# Shaping a minibinder against an EthD family reductase

The target was an EthD family reductase from Zavarzinia compransoris, or possibly one domain of it. The site was a mostly helical surface mixing hydrophobic patches with charged side chains, and a 65-residue minibinder met it mainly through its second and third helices. All structures here were modeled, and every binding outcome is a prediction, not a measurement.

Target sequence: MEAAFDRGGLADQDLVKRAVFDHRHGEQSRAALDDNKKKIRPGANRNMIKLMVCMRRQPGMSRRDFQHYWRQVHGPMAIERAATLGIRRYVQNVTVHEEISSALAATRGTTEPYDGIDSLYWDSVEAMLNHLSTPEGGRAASELFLDHINFIDYPNSPIFIGEEVDLVGGAV

Starting binder: MSLLEESKKEFKETKEEYGFDPLVVFVAHVKITEDFARNGGSKEDFEELLDYMMKLIEEEKKKEE

In silico complex, binder last:
Amino acid sequence: MEAAFDRGGLADQDLVKRAVFDHRHGEQSRAALDDNKKKIRPGANRNMIKLMVCMRRQPGMSRRDFQHYWRQVHGPMAIERAATLGIRRYVQNVTVHEEISSALAATRGTTEPYDGIDSLYWDSVEAMLNHLSTPEGGRAASELFLDHINFIDYPNSPIFIGEEVDLVGGAV
Amino acid sequence: MSLLEESKKEFKETKEEYGFDPLVVFVAHVKITEDFARNGGSKEDFEELLDYMMKLIEEEKKKEE
Repeated sequence: MEAAFDRGGLADQDLVKRAVFDHRHGEQSRAALDDNKKKIRPGANRNMIKLMVCMRRQPGMSRRDFQHYWRQVHGPMAIERAATLGIRRYVQNVTVHEEISSALAATRGTTEPYDGIDSLYWDSVEAMLNHLSTPEGGRAASELFLDHINFIDYPNSPIFIGEEVDLVGGAV
Repeated sequence: MSLLEESKKEFKETKEEYGFDPLVVFVAHVKITEDFARNGGSKEDFEELLDYMMKLIEEEKKKEE
């Protein structure tokens, strides 16, 4: 019962409506900010944005099987679609030295470390959305995001957009 | 109504309600294809769904130009 209603229920429509509302407010603010950027902050934040998928492997999947699928199956799918999606850089941040990470998590009482983080870079949010909303880009994005079903535990794998700010060794 | 027809209808209705805002297209495209796959959509019908969504996006962009 619950699953059938989730396939196209009003709750799902409300989520899309909220995303549209938030984007339109951000787009209007972004246009104003872009004008101010040119006048006010030379050299600031012309860096790329990145989409981060902070991955936890599916329950019952070994770390070895997760890493194999991610590297050998998902990675090539992303590489093949990168031009269509406008991706400028793709980096797999592989969790290593998990003994250290687990000790830190236990000491601090935080959640377990992620199994890895995908980082996908675009020139801007506008560039990202312009590529993802084309006919071929939308298809490519759907195919790539859908592939996460095969190895990622969605509810425990946050996804968000960030912008790098260089603080050590970076310019003003 | 079949799962394929339901999915096509959902994408069309989302486009009609919110327009062709790039974020709407992206989010709806991903959500609808993921829901389709999770609900047991066949590979053949999945390809048809993707083709339908691409065609709607292409047609709407032609109207804007």

Each candidate was built from and compared with the parent, the best design so far, which changed only when a candidate surpassed it.

## The middle of helix 2

The first candidate carried Val30Leu, where the binder's valine rested against target Phe145. Computed binding went down. Leucine still reached Phe145, but binder Phe26 no longer did, and binder Thr33 and Glu34 lost hydrogen bonds. The larger side chain may have crowded these particular neighbors.

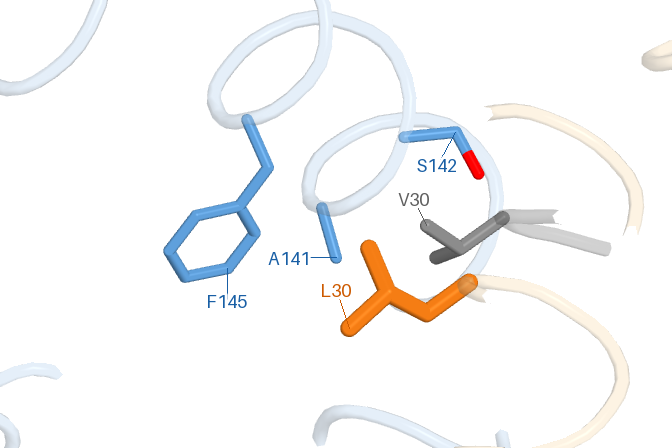
Val30Leu near target Ala141, Ser142 and Phe145, with the old side chain gray, the new one orange and target residues blue. Here and below, any dashes link polar atoms that lie close in one sampled model; a bond that most other predictions lack is treated as absent in the text.

Thr33Ser trimmed a threonine that packed against target Ser142 and hydrogen-bonded to it. The calculation strongly disfavored this candidate. Serine only grazed Ser142, and binder Glu34 and Arg38 lost interactions with target Tyr154. In these surroundings, threonine's methyl group probably helped hold the hydroxyl in place.

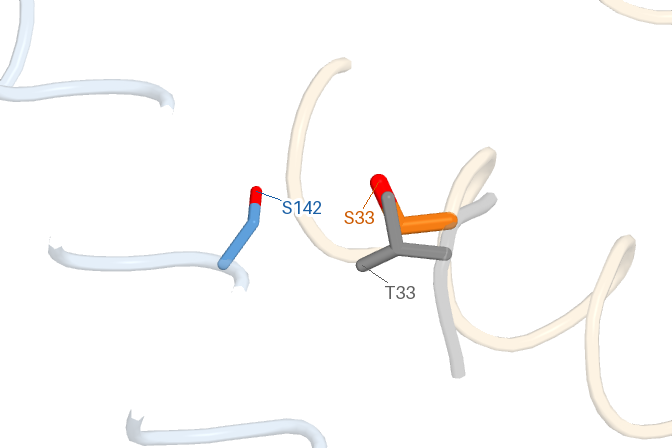
Thr33Ser beside target Ser142.

## Helix 3 and the patch around target Pro135

Ile57Ala shortened a side chain lying on target Thr134 and Pro135. By the model, the candidate was far less likely to bind. No reliable pose emerged; alanine was perhaps too small to cover this patch.

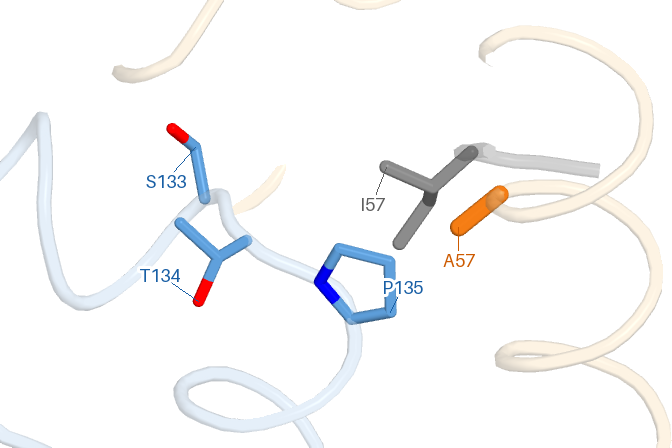
Ile57Ala with target Ser133, Thr134 and Pro135.

Met54Asn replaced a methionine that stretched across target Pro135, Glu136 and Arg139. Computed binding fell sharply, and the binder could not be placed with confidence. Short, neutral asparagine plausibly offered neither the reach to pack there nor a charge to attract the arginine.

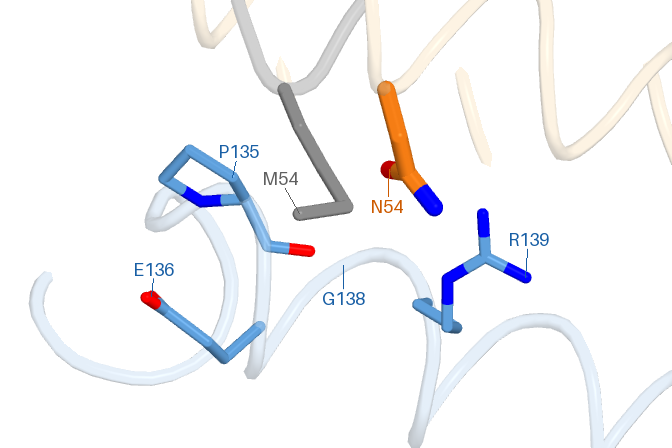
Met54Asn with target Pro135, Glu136, Gly138 and Arg139.

## The edges of the interface

Near the end of helix 2, Arg38Glu reversed the charge of a residue leaning on target Tyr154. This proved inferior by the score. The binder shifted, leaving glutamate with only glancing contacts around target Phe5 and Arg7. The new charge may have encouraged a poorer seating.

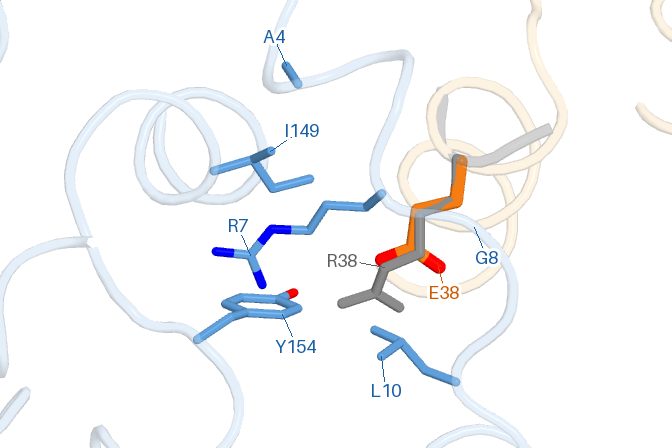
Arg38Glu, with the old binder laid onto the new pose, near target Arg7, Leu10, Ile149 and Tyr154.

The next candidate combined Asp35Ser, Asn39Arg, Asp51Glu and Ile57Met. In the parent, Asp35 sat near the like-charged target Asp12, Asn39 had no steady partner, Asp51 paired with target Arg139, and Ile57 covered target Thr134 and Pro135. The calculation disfavored the set. Ser35 and Arg39 made no lasting contact, Glu51 kept the salt bridge, and Met57 additionally reached target Ser133. These contacts did not explain the decline.

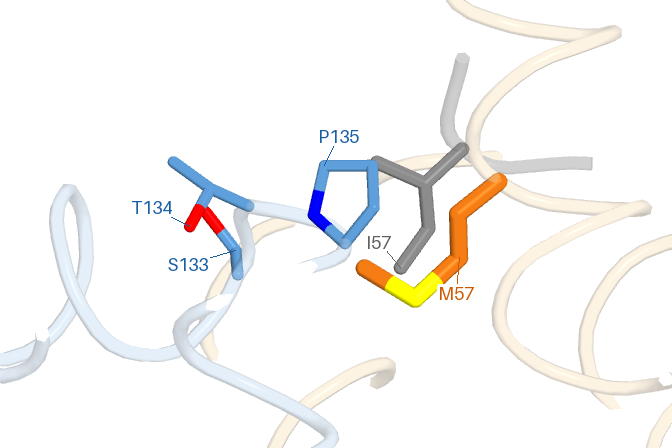
Ile57Met with target Ser133, Thr134 and Pro135.

Val25Ser put a hydroxyl where valine had pressed against target Ser133. The model judged binding less likely. Serine hardly met Ser133, and binder Arg38 came off target Tyr154, suggesting that this small nonpolar contact helped seat the helix.

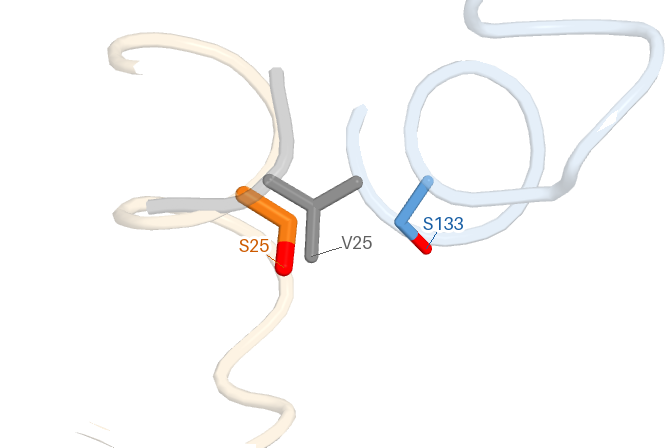
Val25Ser beside target Ser133.

On helix 1, Glu10Phe replaced a glutamate that just brushed target Gln13. The result was far inferior by the score. The ring packed against target Leu10, Gln13 and Val16, but the pose moved, and binder His29 and Thr33 lost hydrogen bonds to target Gly138 and Ser142, respectively. Peripheral packing apparently came at the center's expense.

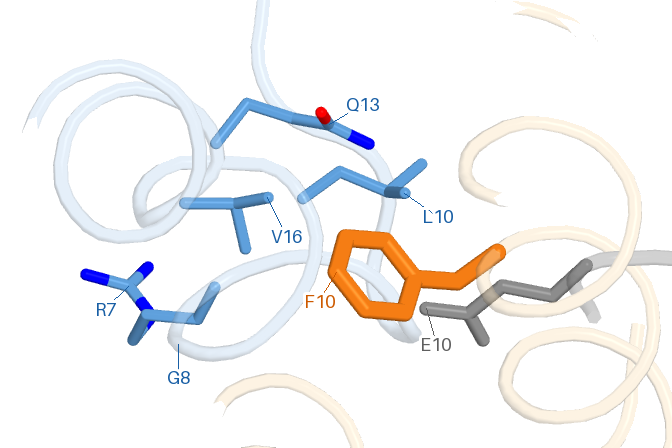
Glu10Phe near target Leu10, Gln13 and Val16.

Glu10Asp, Asp21Arg, Asp51Ser and Lys61Phe came together. Glu10 and Lys61 had only skimmed target Gln13 and Thr134, whereas Asp21 bonded to target His23 and Arg24, and Asp51 to target Arg139. Computed binding dropped steeply, with no dependable pose. Removing acidic partners from both arginines was a plausible cause, though no substitution was isolated.

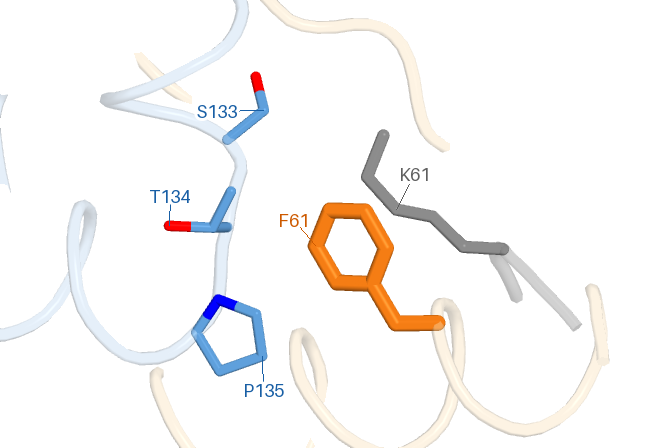
Lys61Phe with target Ser133, Thr134 and Pro135.

Asn39Glu added charge at a position without a steady target contact. By the model, this candidate was less likely to bind. Glutamate grazed target Ala3 and Arg7 as the binder shifted, breaking hydrogen bonds to target Ser142 and Tyr154. Attraction toward Arg7 may have drawn the helix away.

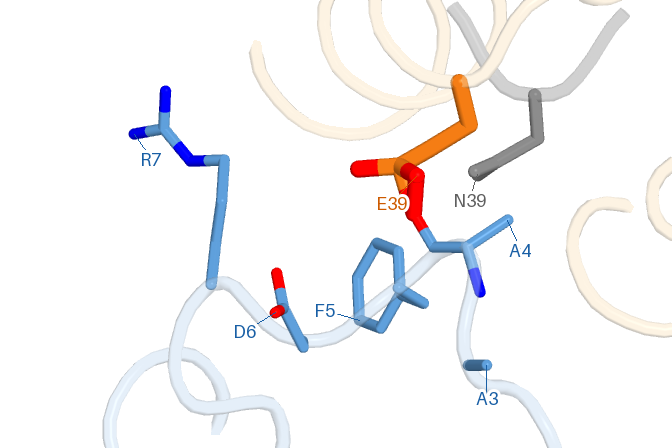
Asn39Glu near target Ala3, Phe5 and Arg7.

Another candidate joined Glu17Lys, Leu23His, Val24Ile and Asp35Ser. Binder Glu17 had lightly touched target Gln13, Leu23 lay against target His23 and Leu129, Val24 met target Val20, and Asp35 was near target Asp12. The combination was heavily disfavored by the calculation and gave no trustworthy pose. Polar histidine might have suited the leucine's hydrophobic niche poorly, but the other substitutions could also have contributed.

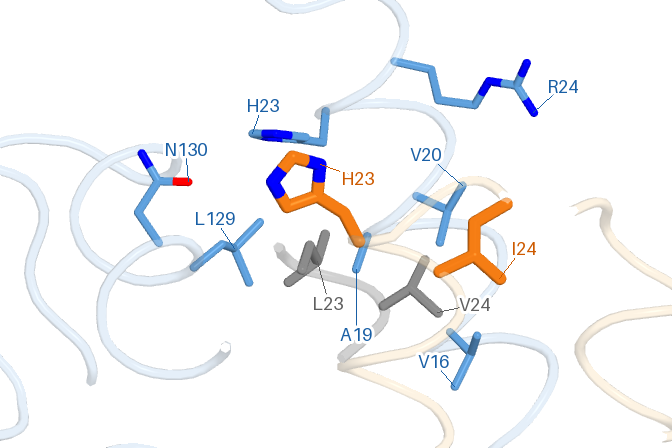
Leu23His and Val24Ile near target Val20, His23 and Leu129.

## Across the three helices

Thr33Ser, Glu34Tyr, Met54Glu and Lys61Arg spanned helices 2 and 3. Thr33 had bonded to target Ser142, Glu34 touched target Leu146 and bonded to Tyr154, Met54 covered target Pro135, Glu136 and Arg139, and Lys61 skimmed target Thr134. Computed binding went up, and this candidate became the parent.

Ser33 kept the hydrogen bond and Tyr34 packed against target Tyr154, which binder Arg38 left. Glu54 and Arg61 both rested on target Pro135 while forming salt bridges to target Arg139 and Glu136, respectively. Long side chains with complementary charges probably suited this patch, although credit belonged to the set, which included a serine that had fared badly alone.

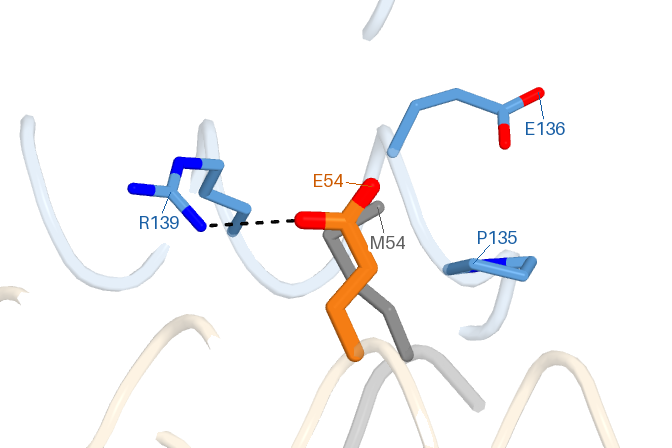
Met54Glu with target Pro135, Glu136 and Arg139.

The new parent received Leu23Phe, Arg38Gln, Asp51Glu and Glu54Tyr. Leu23 had packed against target His23 and Leu129, Arg38 now lacked a steady partner, and Asp51 and Glu54 both paired with target Arg139. This candidate was markedly inferior by the score, and its pose was uncertain. Bulky rings or a lost salt bridge could have been responsible; their effects could not be separated.

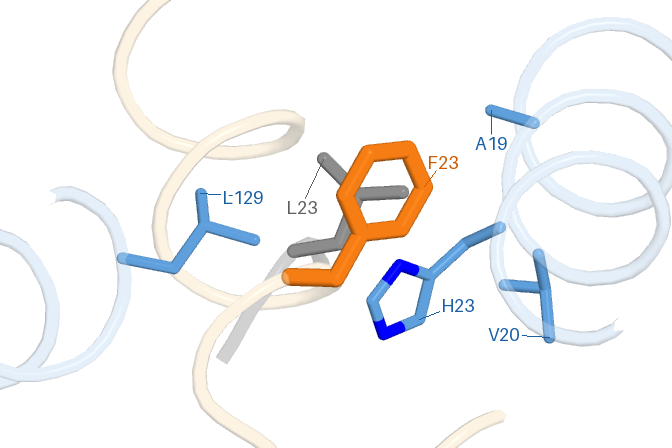
Leu23Phe with target Ala19, Val20, His23 and Leu129.

Val30Leu was tried again, with valine still resting on target Phe145. The calculation favored it, and it was carried forward. Leucine touched both Ala141 and Phe145 on the target, although binder Phe26 left Phe145 and binder His29 lost its bond to target Gly138. The same substitution had hurt the starting design, so the intervening changes, perhaps nearby Ser33 and Tyr34, seemed to have made room.

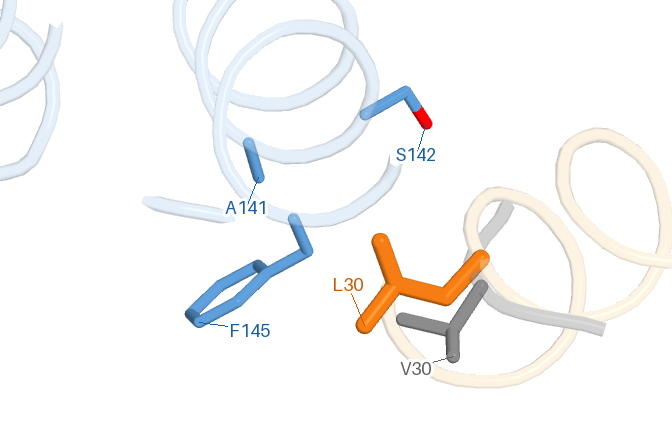
Val30Leu with target Ala141, Ser142 and Phe145.

Glu17Lys reversed a helix 1 charge that by now formed a salt bridge with target Lys17. Computed binding was essentially unchanged, and the parent stayed. The new lysine found no stable partner, and binder Asp21 lost its bridge to target Arg24. These pairs may have contributed little here, as is common for solvent-exposed charges.

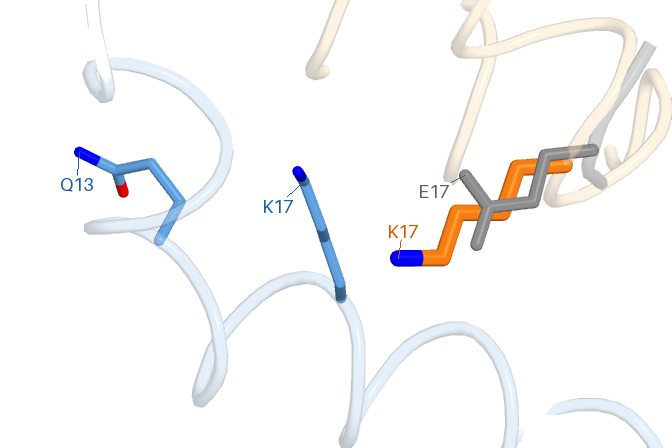
Binder Glu17Lys near target Gln13 and Lys17.

Ile57Val removed one carbon from the side chain covering target Thr134 and Pro135. The candidate was superior by the score and was kept. Valine preserved both contacts, while binder His29 lost its hydrogen bond to target Ser142. Valine evidently retained enough bulk where alanine had not, but the contacts did not reveal why it surpassed isoleucine.

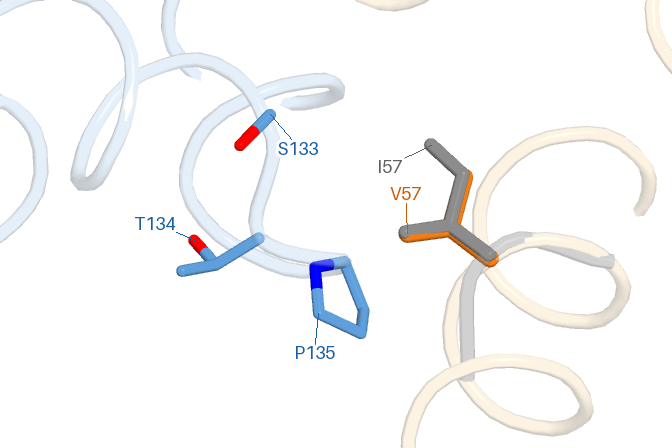
Ile57Val with target Ser133, Thr134 and Pro135.

## What this target wants from a binder

That candidate was the best overall, carrying Val30Leu, Thr33Ser, Glu34Tyr, Met54Glu, Ile57Val and Lys61Arg. It was far superior to the start by the score, with a confidently modeled interface.

Final binder: MSLLEESKKEFKETKEEYGFDPLVVFVAHLKISYDFARNGGSKEDFEELLDYMEKLVEEERKKEE

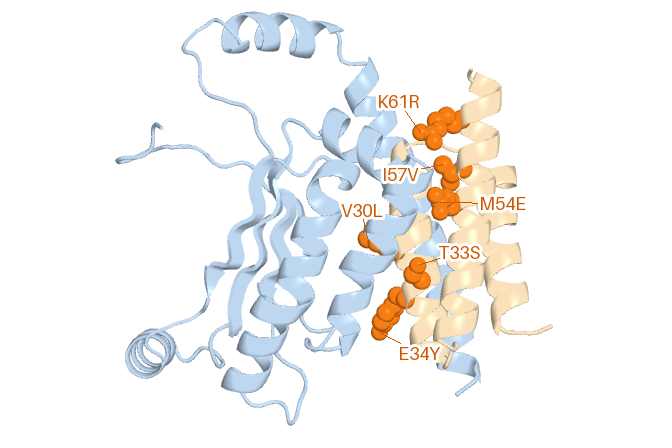
The final complex, with the target pale blue, the binder pale orange and side chains differing from the start as orange spheres.

Along helix 2, the predictions favored a nonpolar face: binder Leu23 and Phe26 on target Leu129, Val25 on target Ser133, and Leu30 on target Ala141 and Phe145. Position 33 supplied a hydroxyl to target Ser142, and Tyr34 covered target Ile149 and Tyr154. Leu30 and Ser33 were favored only in the company of other substitutions.

On helix 3, they favored a compact, branched hydrophobe at 57 against target Thr134 and Pro135, acids at 47, 51 and 54 around target Arg139, and Arg61 opposite target Glu136.

The predictions argued against alanine at binder position 57, asparagine at 54 and serine at 25. They also disfavored phenylalanine at 10 and glutamate at 38 or 39, peripheral substitutions that shifted the binder out of its original seat.